Side chain swaps in an antibody Fv against an XRE family regulator

The target was an XRE family transcriptional regulator from Bacillota, possibly one domain of the full protein. Its site comprised a short helix carrying two arginines, the loop residues at either end, and part of another helix.

Target sequence: MKTSDMIKELCNKKNISVSELARRIGQTPQNFGKKLKRDTVTLEELKLIADVMEVTFEQSFIFPDGEQIKTSNE

Starting Fv: VH: QVQLVQSGAEVKKPGASVKVSCKASGYTFTYYFIHWVRQAPGQGLEWMGWIFIINGNTNYAQKVQGRVTMTADTSTSTAYMDLRSLRSDDTAVYYCARAPNTSRMDVWGQGTTVTVSS VL: DIVMTQTPLSLSVTPGQPASISCKSSQSLEDDEGNQVLYWYLQKPGQPPQLLIYEASNRFSGVPDRFSGSGSGTDFTLKISRVEAEDVGIYYCMQGFQPPNTFGQGTKVEIK

The predicted pose of the binder on its target:
């Protein structure tokens, strides 16, 4: 699942349009739409989206023994 | 309940600066924008700009660009608007307003009267 | 800048009667997903503005259902089905479609 697909699904579950999400993070709908099409939303932007949508975002590398290196908006 | 409480009235001379404070309570300060809007005596509303508290990004109306600085202190949940090089036509009531985005100003402060006169 | 034009600028209403305020924008306020980025505010005498309607037609929390907003593109309307004494004040439309956010001139509503 692409990052842009996850963002669109989050918008759907929160009943918020993609244009409204852009406005909530201080971006224009046009610029944000381009980032979604190009799949160029940054990790910093993902954390910001999580904060404004009041959800947790995390990303990790998981080693075979279960050790993790991770980051989150929390 | 969500509340914005602003600093008291100011009387200034042309060329001076004014800094208005806006203390927020009752919500997660960092998740919201603070907008500033002014209203000259007997006139309508004029948007001045916003600050996005989570990252400190700002957007200023071109009319005040270069004379205004909007800041926030998250430790005290307080936003500030600093307007420099005051002119008589800056005489107005200045409002802060909370918004979840770049436009929807849903809770407003009580206003701060700034009078600029010789 | 997007110019917002309100009509009428003043309105005198018998209590219990309907009122209607028009707001026209100099360009469309419709975003790519069909949202109308248009707001209505009421400023009662001696008070700060308060949000009534967001995105053209959604009542903000606590706003009585006698207030309704409608319209799309460049033409928007605020209606009050039965004006009450506490509805007195100046009504402003505002666009949030592109910066700078801009307000109409205001419509003063009075009871006669």

All structures and outcomes here were computed rather than measured, so real binding may differ. Antibody residues carry H: or L: for the heavy or light chain and are numbered sequentially along each chain; target residues have no prefix.

At the start, CDR-L1 lay against Ser17, Val18 and Ser19 and reached Arg23. CDR-H3 covered Glu20, Arg23, Arg24 and Gly26, while the other heavy loops met Arg24 through Gly26, Leu48 and Asp51. Each variant was made from and compared with the reference, meaning the best design up to that point.

The first swap, L:D31R, reversed the charge of a CDR-L1 aspartate that formed a salt bridge with Arg23. The variant was a far poorer predicted binder and was dropped. It could not be placed reliably on the target, but a positive side chain facing Arg23 would plausibly turn attraction into repulsion.

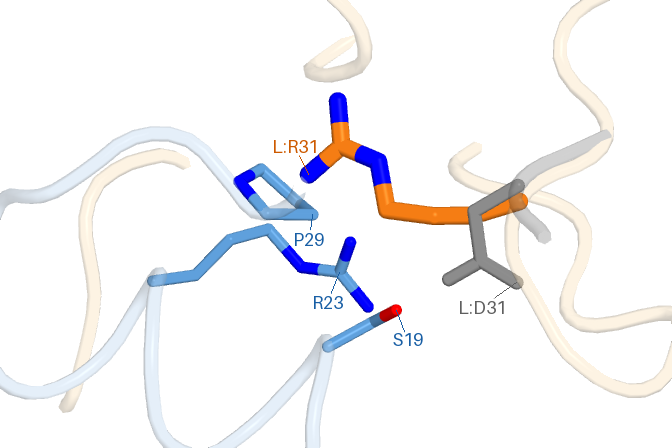
L:D31R laid onto the reference pose near Ser19, Arg23 and Pro29, with the old side chain gray, the new one orange and target residues blue. These views use one predicted model apiece and draw its polar contacts as dashes; a bond that most other predictions lack is treated as absent in the text.

L:D31I replaced the same partner of Arg23 with a branched hydrocarbon. Predicted binding was about the same, so the reference stayed. L:Ile31 rested against Ser19 and Pro29. Hydrogen bonds appeared from H:Ser103 and L:Tyr39 to Arg23 and from L:Asp32 to Ser19, while L:Glu33 lost its hold on Ser17 and the Val18 backbone. The salt bridge seemed dispensable when other contacts could compensate.

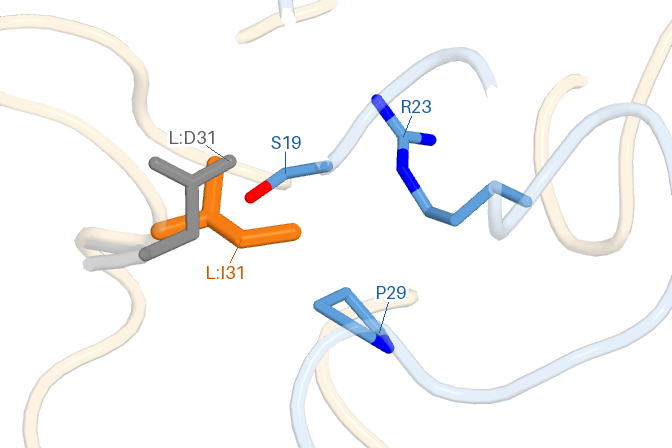
L:D31I beside Ser19, Arg23 and Pro29.

In CDR-H3, H:T102E changed a threonine that sat against Gly26 and shared a backbone-to-backbone hydrogen bond with Arg23. This gave a much poorer predicted binder, and threonine was retained. There was no trustworthy pose to inspect. Glycine lets a partner approach closely, so a long, charged glutamate may have fitted badly there.

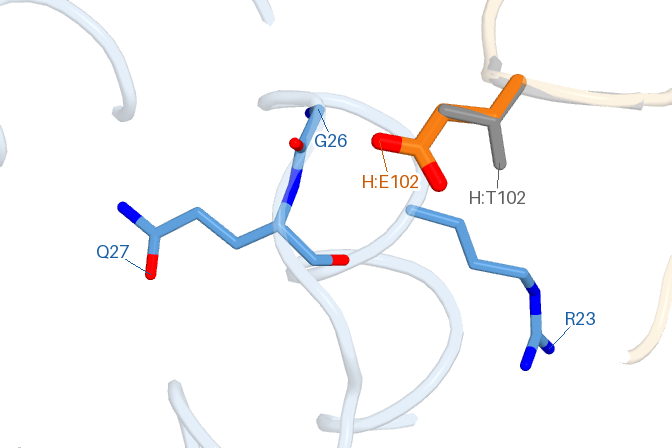
H:T102E superimposed on the reference pose, with Arg23, Gly26 and Gln27.

L:E33D shortened a CDR-L1 acid by one methylene. The glutamate had lain along Ser17 through Ser19, hydrogen bonding to both serines and to the backbone of Val18 and Ser19. The variant was a better predicted binder and became the reference. L:Asp33 touched both serines but bonded only to Ser19, through its side chain and backbone, and H:Thr102 gained packing against Arg23. The start of a helix often suits a carboxylate, and the shorter side chain may have held one there with less loss of flexibility.

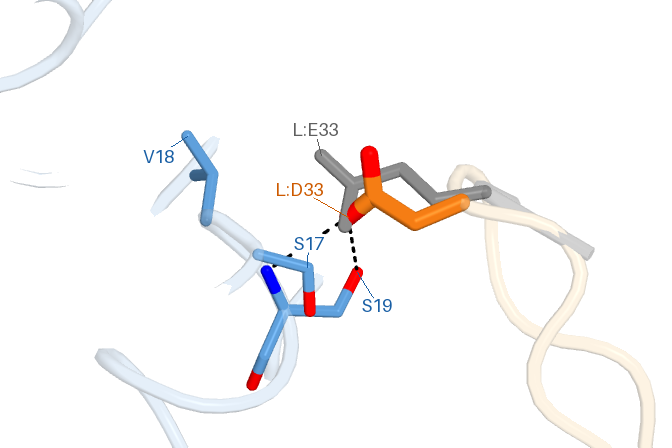
L:E33D alongside Ser17, Val18 and Ser19.

H:F52M put a flexible methionine in place of the CDR-H2 ring that contacted Ile25 and Leu48. It was neither a better nor a poorer predicted binder, and the reference was unchanged. H:Met52 reached the same residues, suggesting that this patch needed hydrophobic contact without requiring an aromatic ring.

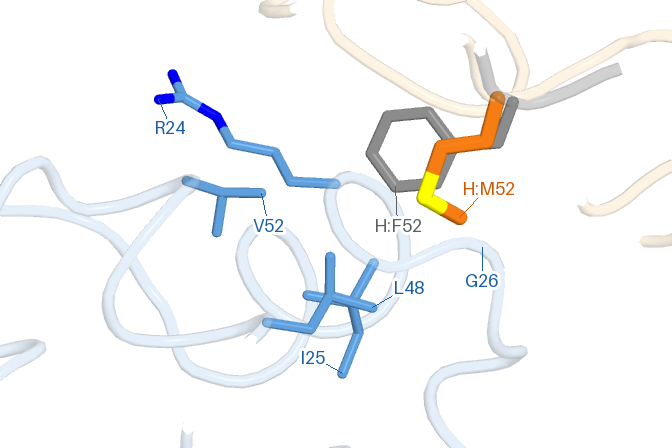
H:F52M among Arg24, Ile25, Gly26, Leu48 and Val52.

H:F52M was then combined with H:P100I and L:P99S. H:Phe52 lay against Ile25 and Leu48, H:Pro100 only grazed Arg24, and L:Pro99 in CDR-L3 had no consistent target contact. Together they made a better predicted binder, and all three were carried forward. H:Met52 preserved the hydrophobic contacts, H:Ile100 settled against Arg24, and L:Ser99 found no regular partner. Covering the aliphatic part of Arg24 could have helped, as could removing prolines from the loops, but neither proline swap was tested alone.

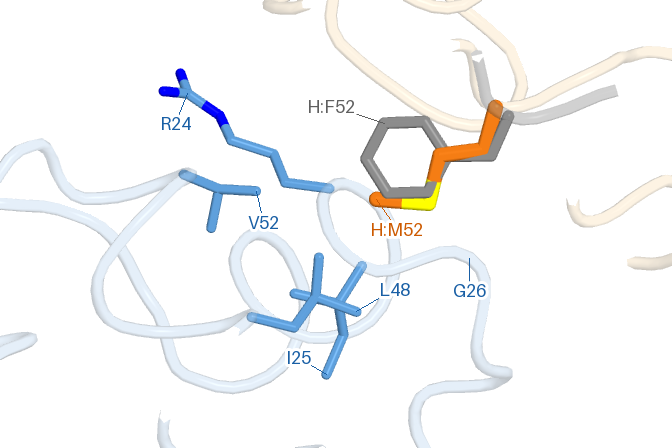
H:F52M in the combined variant, near Ile25, Leu48 and Val52.

H:F33Q exchanged the CDR-H1 phenylalanine covering Arg24 and Gly26 for a polar amide. The result was a far poorer predicted binder, so the ring stayed. H:Gln33 made a hydrogen bond to the Arg23 backbone but lost the original packing. A flat ring probably suited the surface formed by arginine and glycine in a way that the new bond could not replace.

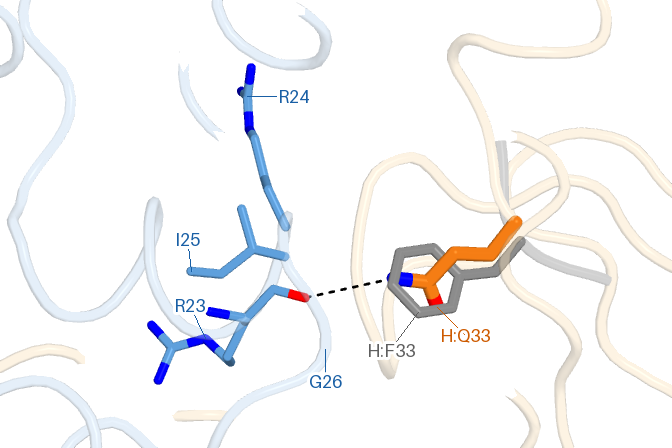
H:F33Q facing Arg23, Arg24, Ile25 and Gly26.

L:D31N, L:D33Y and L:F97Y came together. L:Asp31 had touched Ser19 and paired with Arg23, L:Asp33 had contacted Ser17 and bonded to Ser19, and L:Phe97 had brushed Gln30. This variant was a much poorer predicted binder and was set aside. Its position on the target was uncertain. Removing two CDR-L1 carboxylates may have undone the polar contacts there, although the individual effects could not be separated.

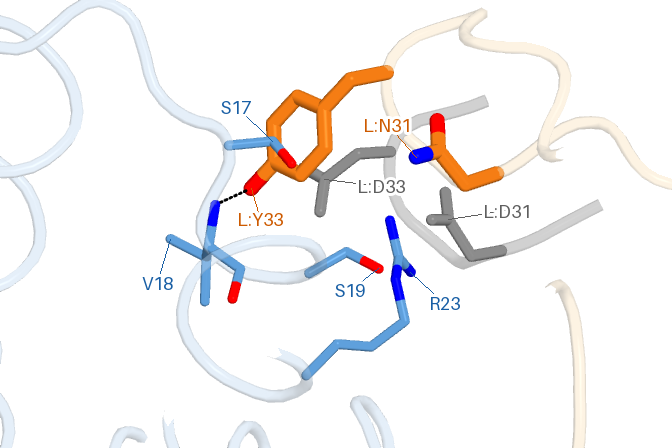
L:D33Y and L:D31N with Ser17, Val18, Ser19 and Arg23.

H:Y31S trimmed a CDR-H1 tyrosine that had touched Asp51 in the starting design but had no persistent contact in the current reference. A better predicted binder resulted, and it took over as the reference. H:Ser31 made no lasting contact either, so the contacts did not explain the gain.

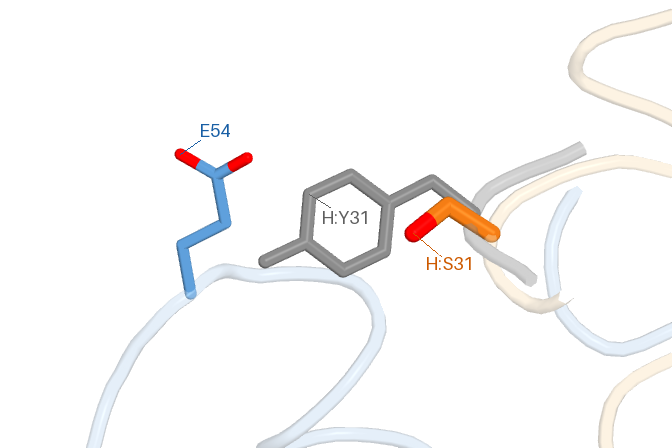
H:Y31S shown with the target's Glu54.

Another variant joined H:S103K, L:D32E and L:N35L. H:Ser103 and L:Asp32 had only skimmed Arg23 and Ser19, respectively, whereas L:Asn35 had hydrogen bonded to Ser17. It was a far poorer predicted binder, and none of the swaps was kept. H:Lys103 and L:Leu35 made marginal contact with Arg23, as did L:Glu32 with Pro29 and Gln30. L:Asp33 picked up a bond to Ser17, but both it and L:Asp31 lost packing on Ser19, and H:Thr102 lost packing on Arg23. Losing the amide or putting lysine near arginine could each have contributed.

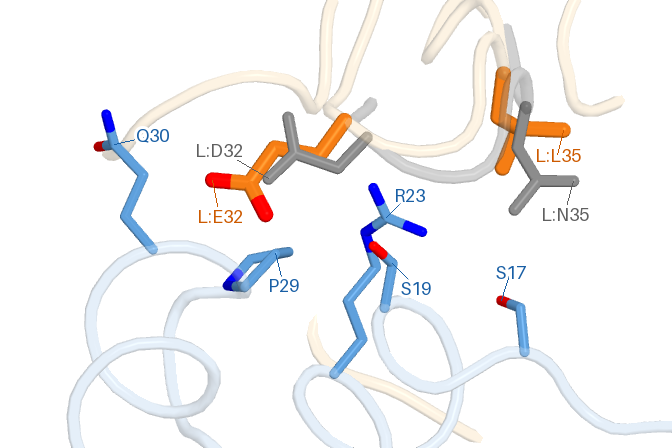
L:N35L and L:D32E near Ser17, Ser19, Arg23, Pro29 and Gln30.

L:D33F placed an aromatic ring where aspartate had touched both serines and hydrogen bonded to Ser19. That made a poorer predicted binder, leaving the reference in place. L:Phe33 spread over Ser17, Val18 and Ser19 without those bonds. L:Asp31 traded its packing on Ser19 for a hydrogen bond, and L:Glu55 formed a salt bridge with Arg23, but these apparently fell short of replacing the carboxylate.

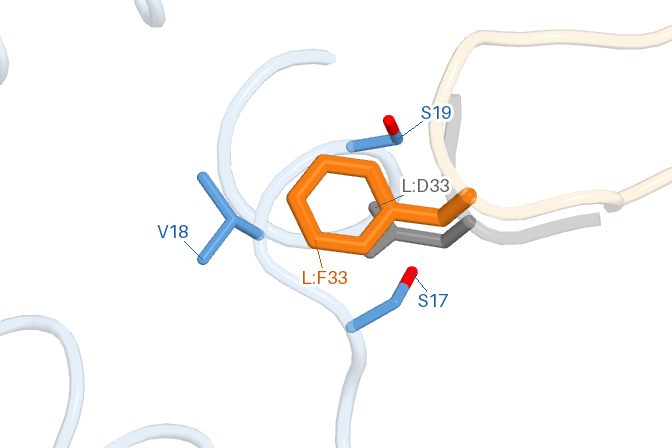
L:D33F next to Ser17, Val18 and Ser19.

H:F33D, H:I54L and L:D33Q altered three loops at once. H:Phe33 had covered Arg24 and Gly26, H:Ile54 had met Leu48 and Asp51, and L:Asp33 had engaged the serines. The combination was rejected as a much poorer predicted binder. No dependable pose emerged. Loss of the H:Phe33 ring was a reasonable suspect given H:F33Q, though the other swaps may also have mattered.

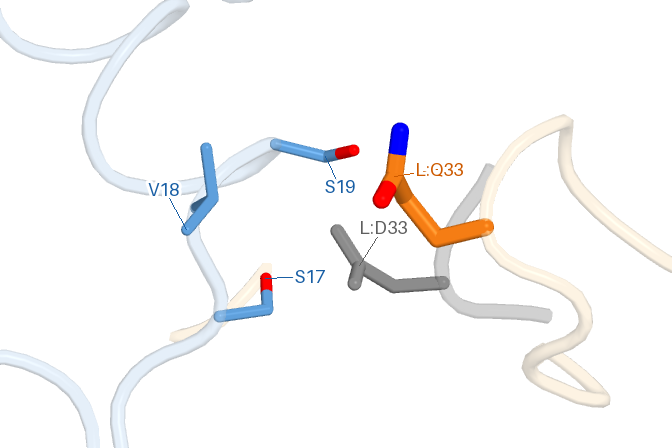
L:D33Q with Ser17, Val18 and Ser19.

H:N101H was tried with L:D33G and L:V37I. H:Asn101 had bonded to Glu20 while lying against Arg23 and Arg24, L:Asp33 had held Ser19, and L:Val37 had contacted Arg23. The variant was a far poorer predicted binder and went no further. H:His101 and L:Ile37 kept the arginine contacts, but the Glu20 bond was gone and L:Gly33 scarcely reached Ser19. The bonds from H:Thr102 to Arg23 and L:Asn35 to Ser17 also disappeared. These losses probably outweighed any relief from H:Arg104 no longer sitting near Arg24, with no single swap clearly responsible.

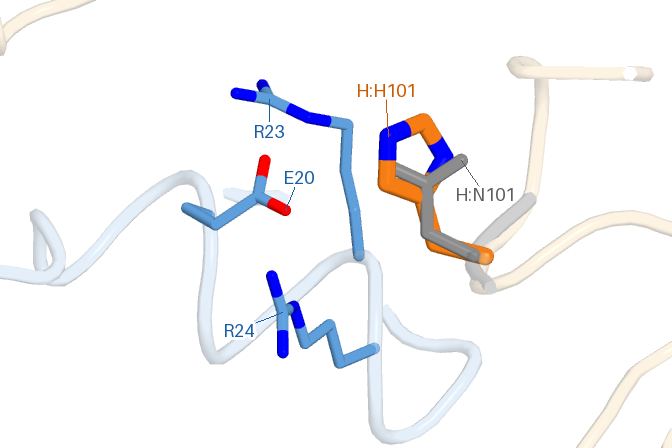
H:N101H beside Glu20, Arg23 and Arg24.

L:D33L replaced the aspartate at Ser17 and Ser19 with a nonpolar side chain of similar shape. It yielded a much poorer predicted binder, and aspartate remained. L:Leu33 touched only Ser17, and L:Asn35 lost its bond to that serine. Like phenylalanine, leucine lacked a hydrogen bonding group, but it also covered less of the site and brought no compensating contacts, which may explain its larger cost.

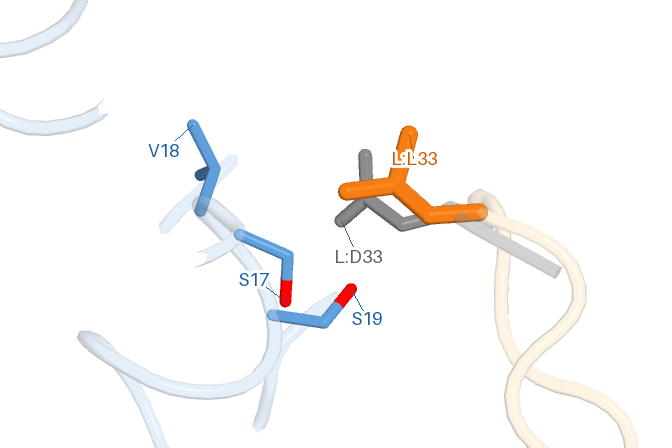
L:D33L near Ser17, Val18 and Ser19.

H:T102E was repeated on the updated reference, where threonine lay against both Arg23 and Gly26 and made its backbone bond to Arg23. Again the variant was a far poorer predicted binder and was discarded. H:Glu102 kept the bond and the Arg23 packing but lost Gly26. This suggested that a compact fit at the glycine mattered more than an added negative charge near the arginines.

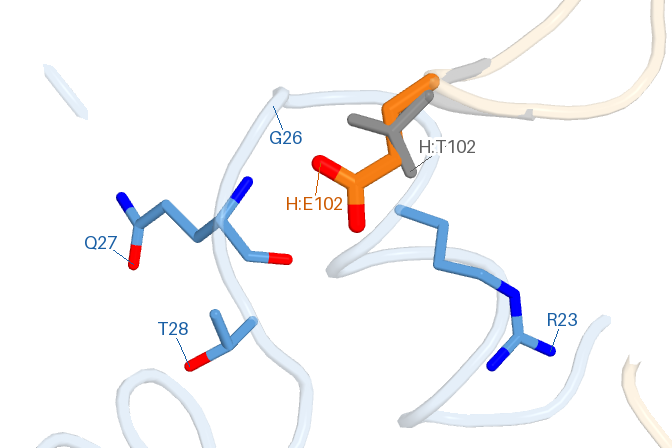
H:T102E with Arg23, Gly26, Gln27 and Thr28.

L:N35S shortened the CDR-L1 residue that hydrogen bonded to Ser17. The reference held, as this was a poorer predicted binder. L:Ser35 merely brushed Arg23. L:Asp33 bonded to Ser17 and gave up its bonds to Ser19, and L:Asp31 lost its Ser19 packing. The asparagine may therefore have served partly to occupy Ser17, leaving L:Asp33 directed toward Ser19. A related shift had appeared in the variant containing L:N35L.

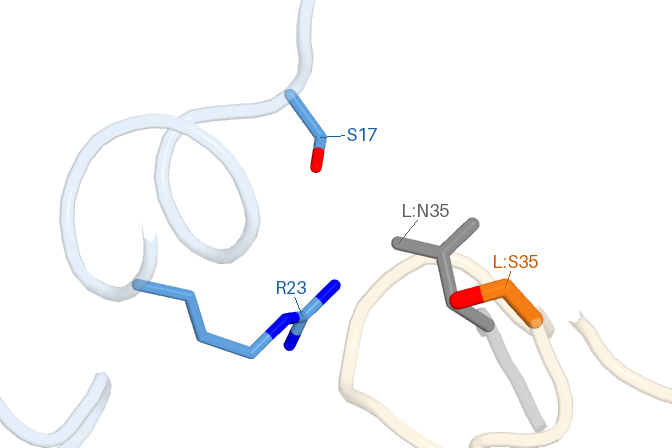
L:N35S shown with Ser17 and Arg23.

H:M52V, L:D32L and L:D33L were introduced together. H:Met52 had contacted Ile25 and Leu48, L:Asp32 had been at the fringe of Ser19, and L:Asp33 had hydrogen bonded to it. The outcome was a much poorer predicted binder, which was not kept. Its placement was too uncertain for contacts to be read. L:D33L had been very costly alone, so little could be concluded about the other two swaps.

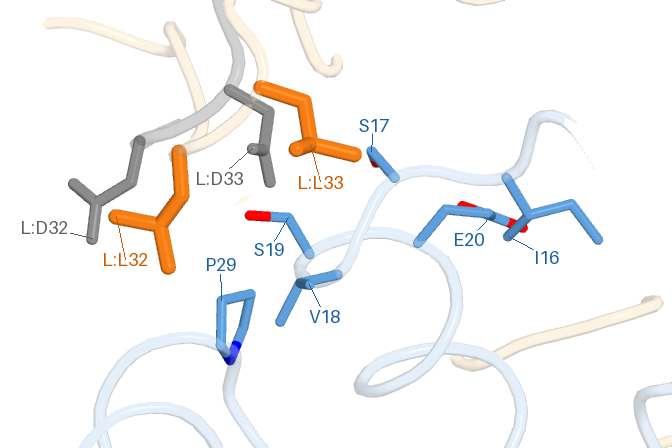
L:D33L and L:D32L overlaid on the reference pose, with Ile16 through Glu20 and Pro29.

H:I54F enlarged the CDR-H2 isoleucine that rested on Leu48 and Asp51. This was a poorer predicted binder, so isoleucine stayed. H:Phe54 retained Leu48 but lost Asp51, perhaps because a rigid ring followed the helix surface less closely than the smaller, branched side chain.

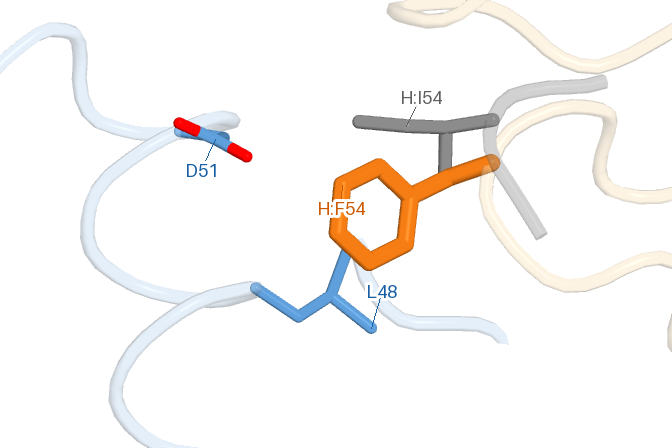
H:I54F beside Leu48 and Asp51.

The best design overall was the reference established by H:Y31S, which also carried H:F52M, H:P100I, L:E33D and L:P99S. It was a far better predicted binder than the starting Fv, and its interface was modelled with confidence.

Final Fv: VH: QVQLVQSGAEVKKPGASVKVSCKASGYTFTSYFIHWVRQAPGQGLEWMGWIMIINGNTNYAQKVQGRVTMTADTSTSTAYMDLRSLRSDDTAVYYCARAINTSRMDVWGQGTTVTVSS VL: DIVMTQTPLSLSVTPGQPASISCKSSQSLEDDDGNQVLYWYLQKPGQPPQLLIYEASNRFSGVPDRFSGSGSGTDFTLKISRVEAEDVGIYYCMQGFQSPNTFGQGTKVEIK

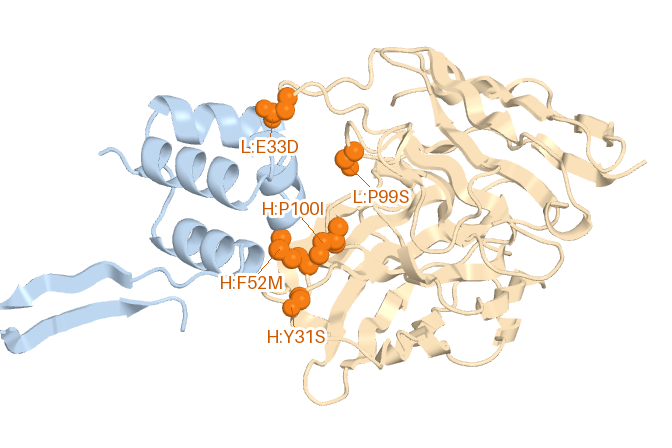
The whole final complex, with the target pale blue, the binder pale orange and side chains that differ from the start as orange spheres.

On the light chain, the predictions favored polar partners for the target's serines: a short acid at L:33 for Ser19 and asparagine at L:35 for Ser17. Hydrophobic residues at L:33 and serine at L:35 fared worse. L:31 accepted either aspartate paired with Arg23 or isoleucine against Ser19 and Pro29, but arginine was strongly disfavored.

On the heavy chain, they favored close packing around Arg23 through Gly26, with an aromatic ring at H:33 and a compact threonine at H:102. Isoleucine at H:100 against Arg24 and asparagine at H:101 bonded to Glu20 belonged to the preferred interface, though both positions were changed only in combinations. The patch around Leu48 took methionine or phenylalanine at H:52 and preferred isoleucine to phenylalanine at H:54, while serine was favored over tyrosine at H:31 without a clear structural reason. The clearest things to avoid, by these predictions, were a positive charge at L:31, leucine at L:33, glutamate at H:102 and a polar replacement for the ring at H:33.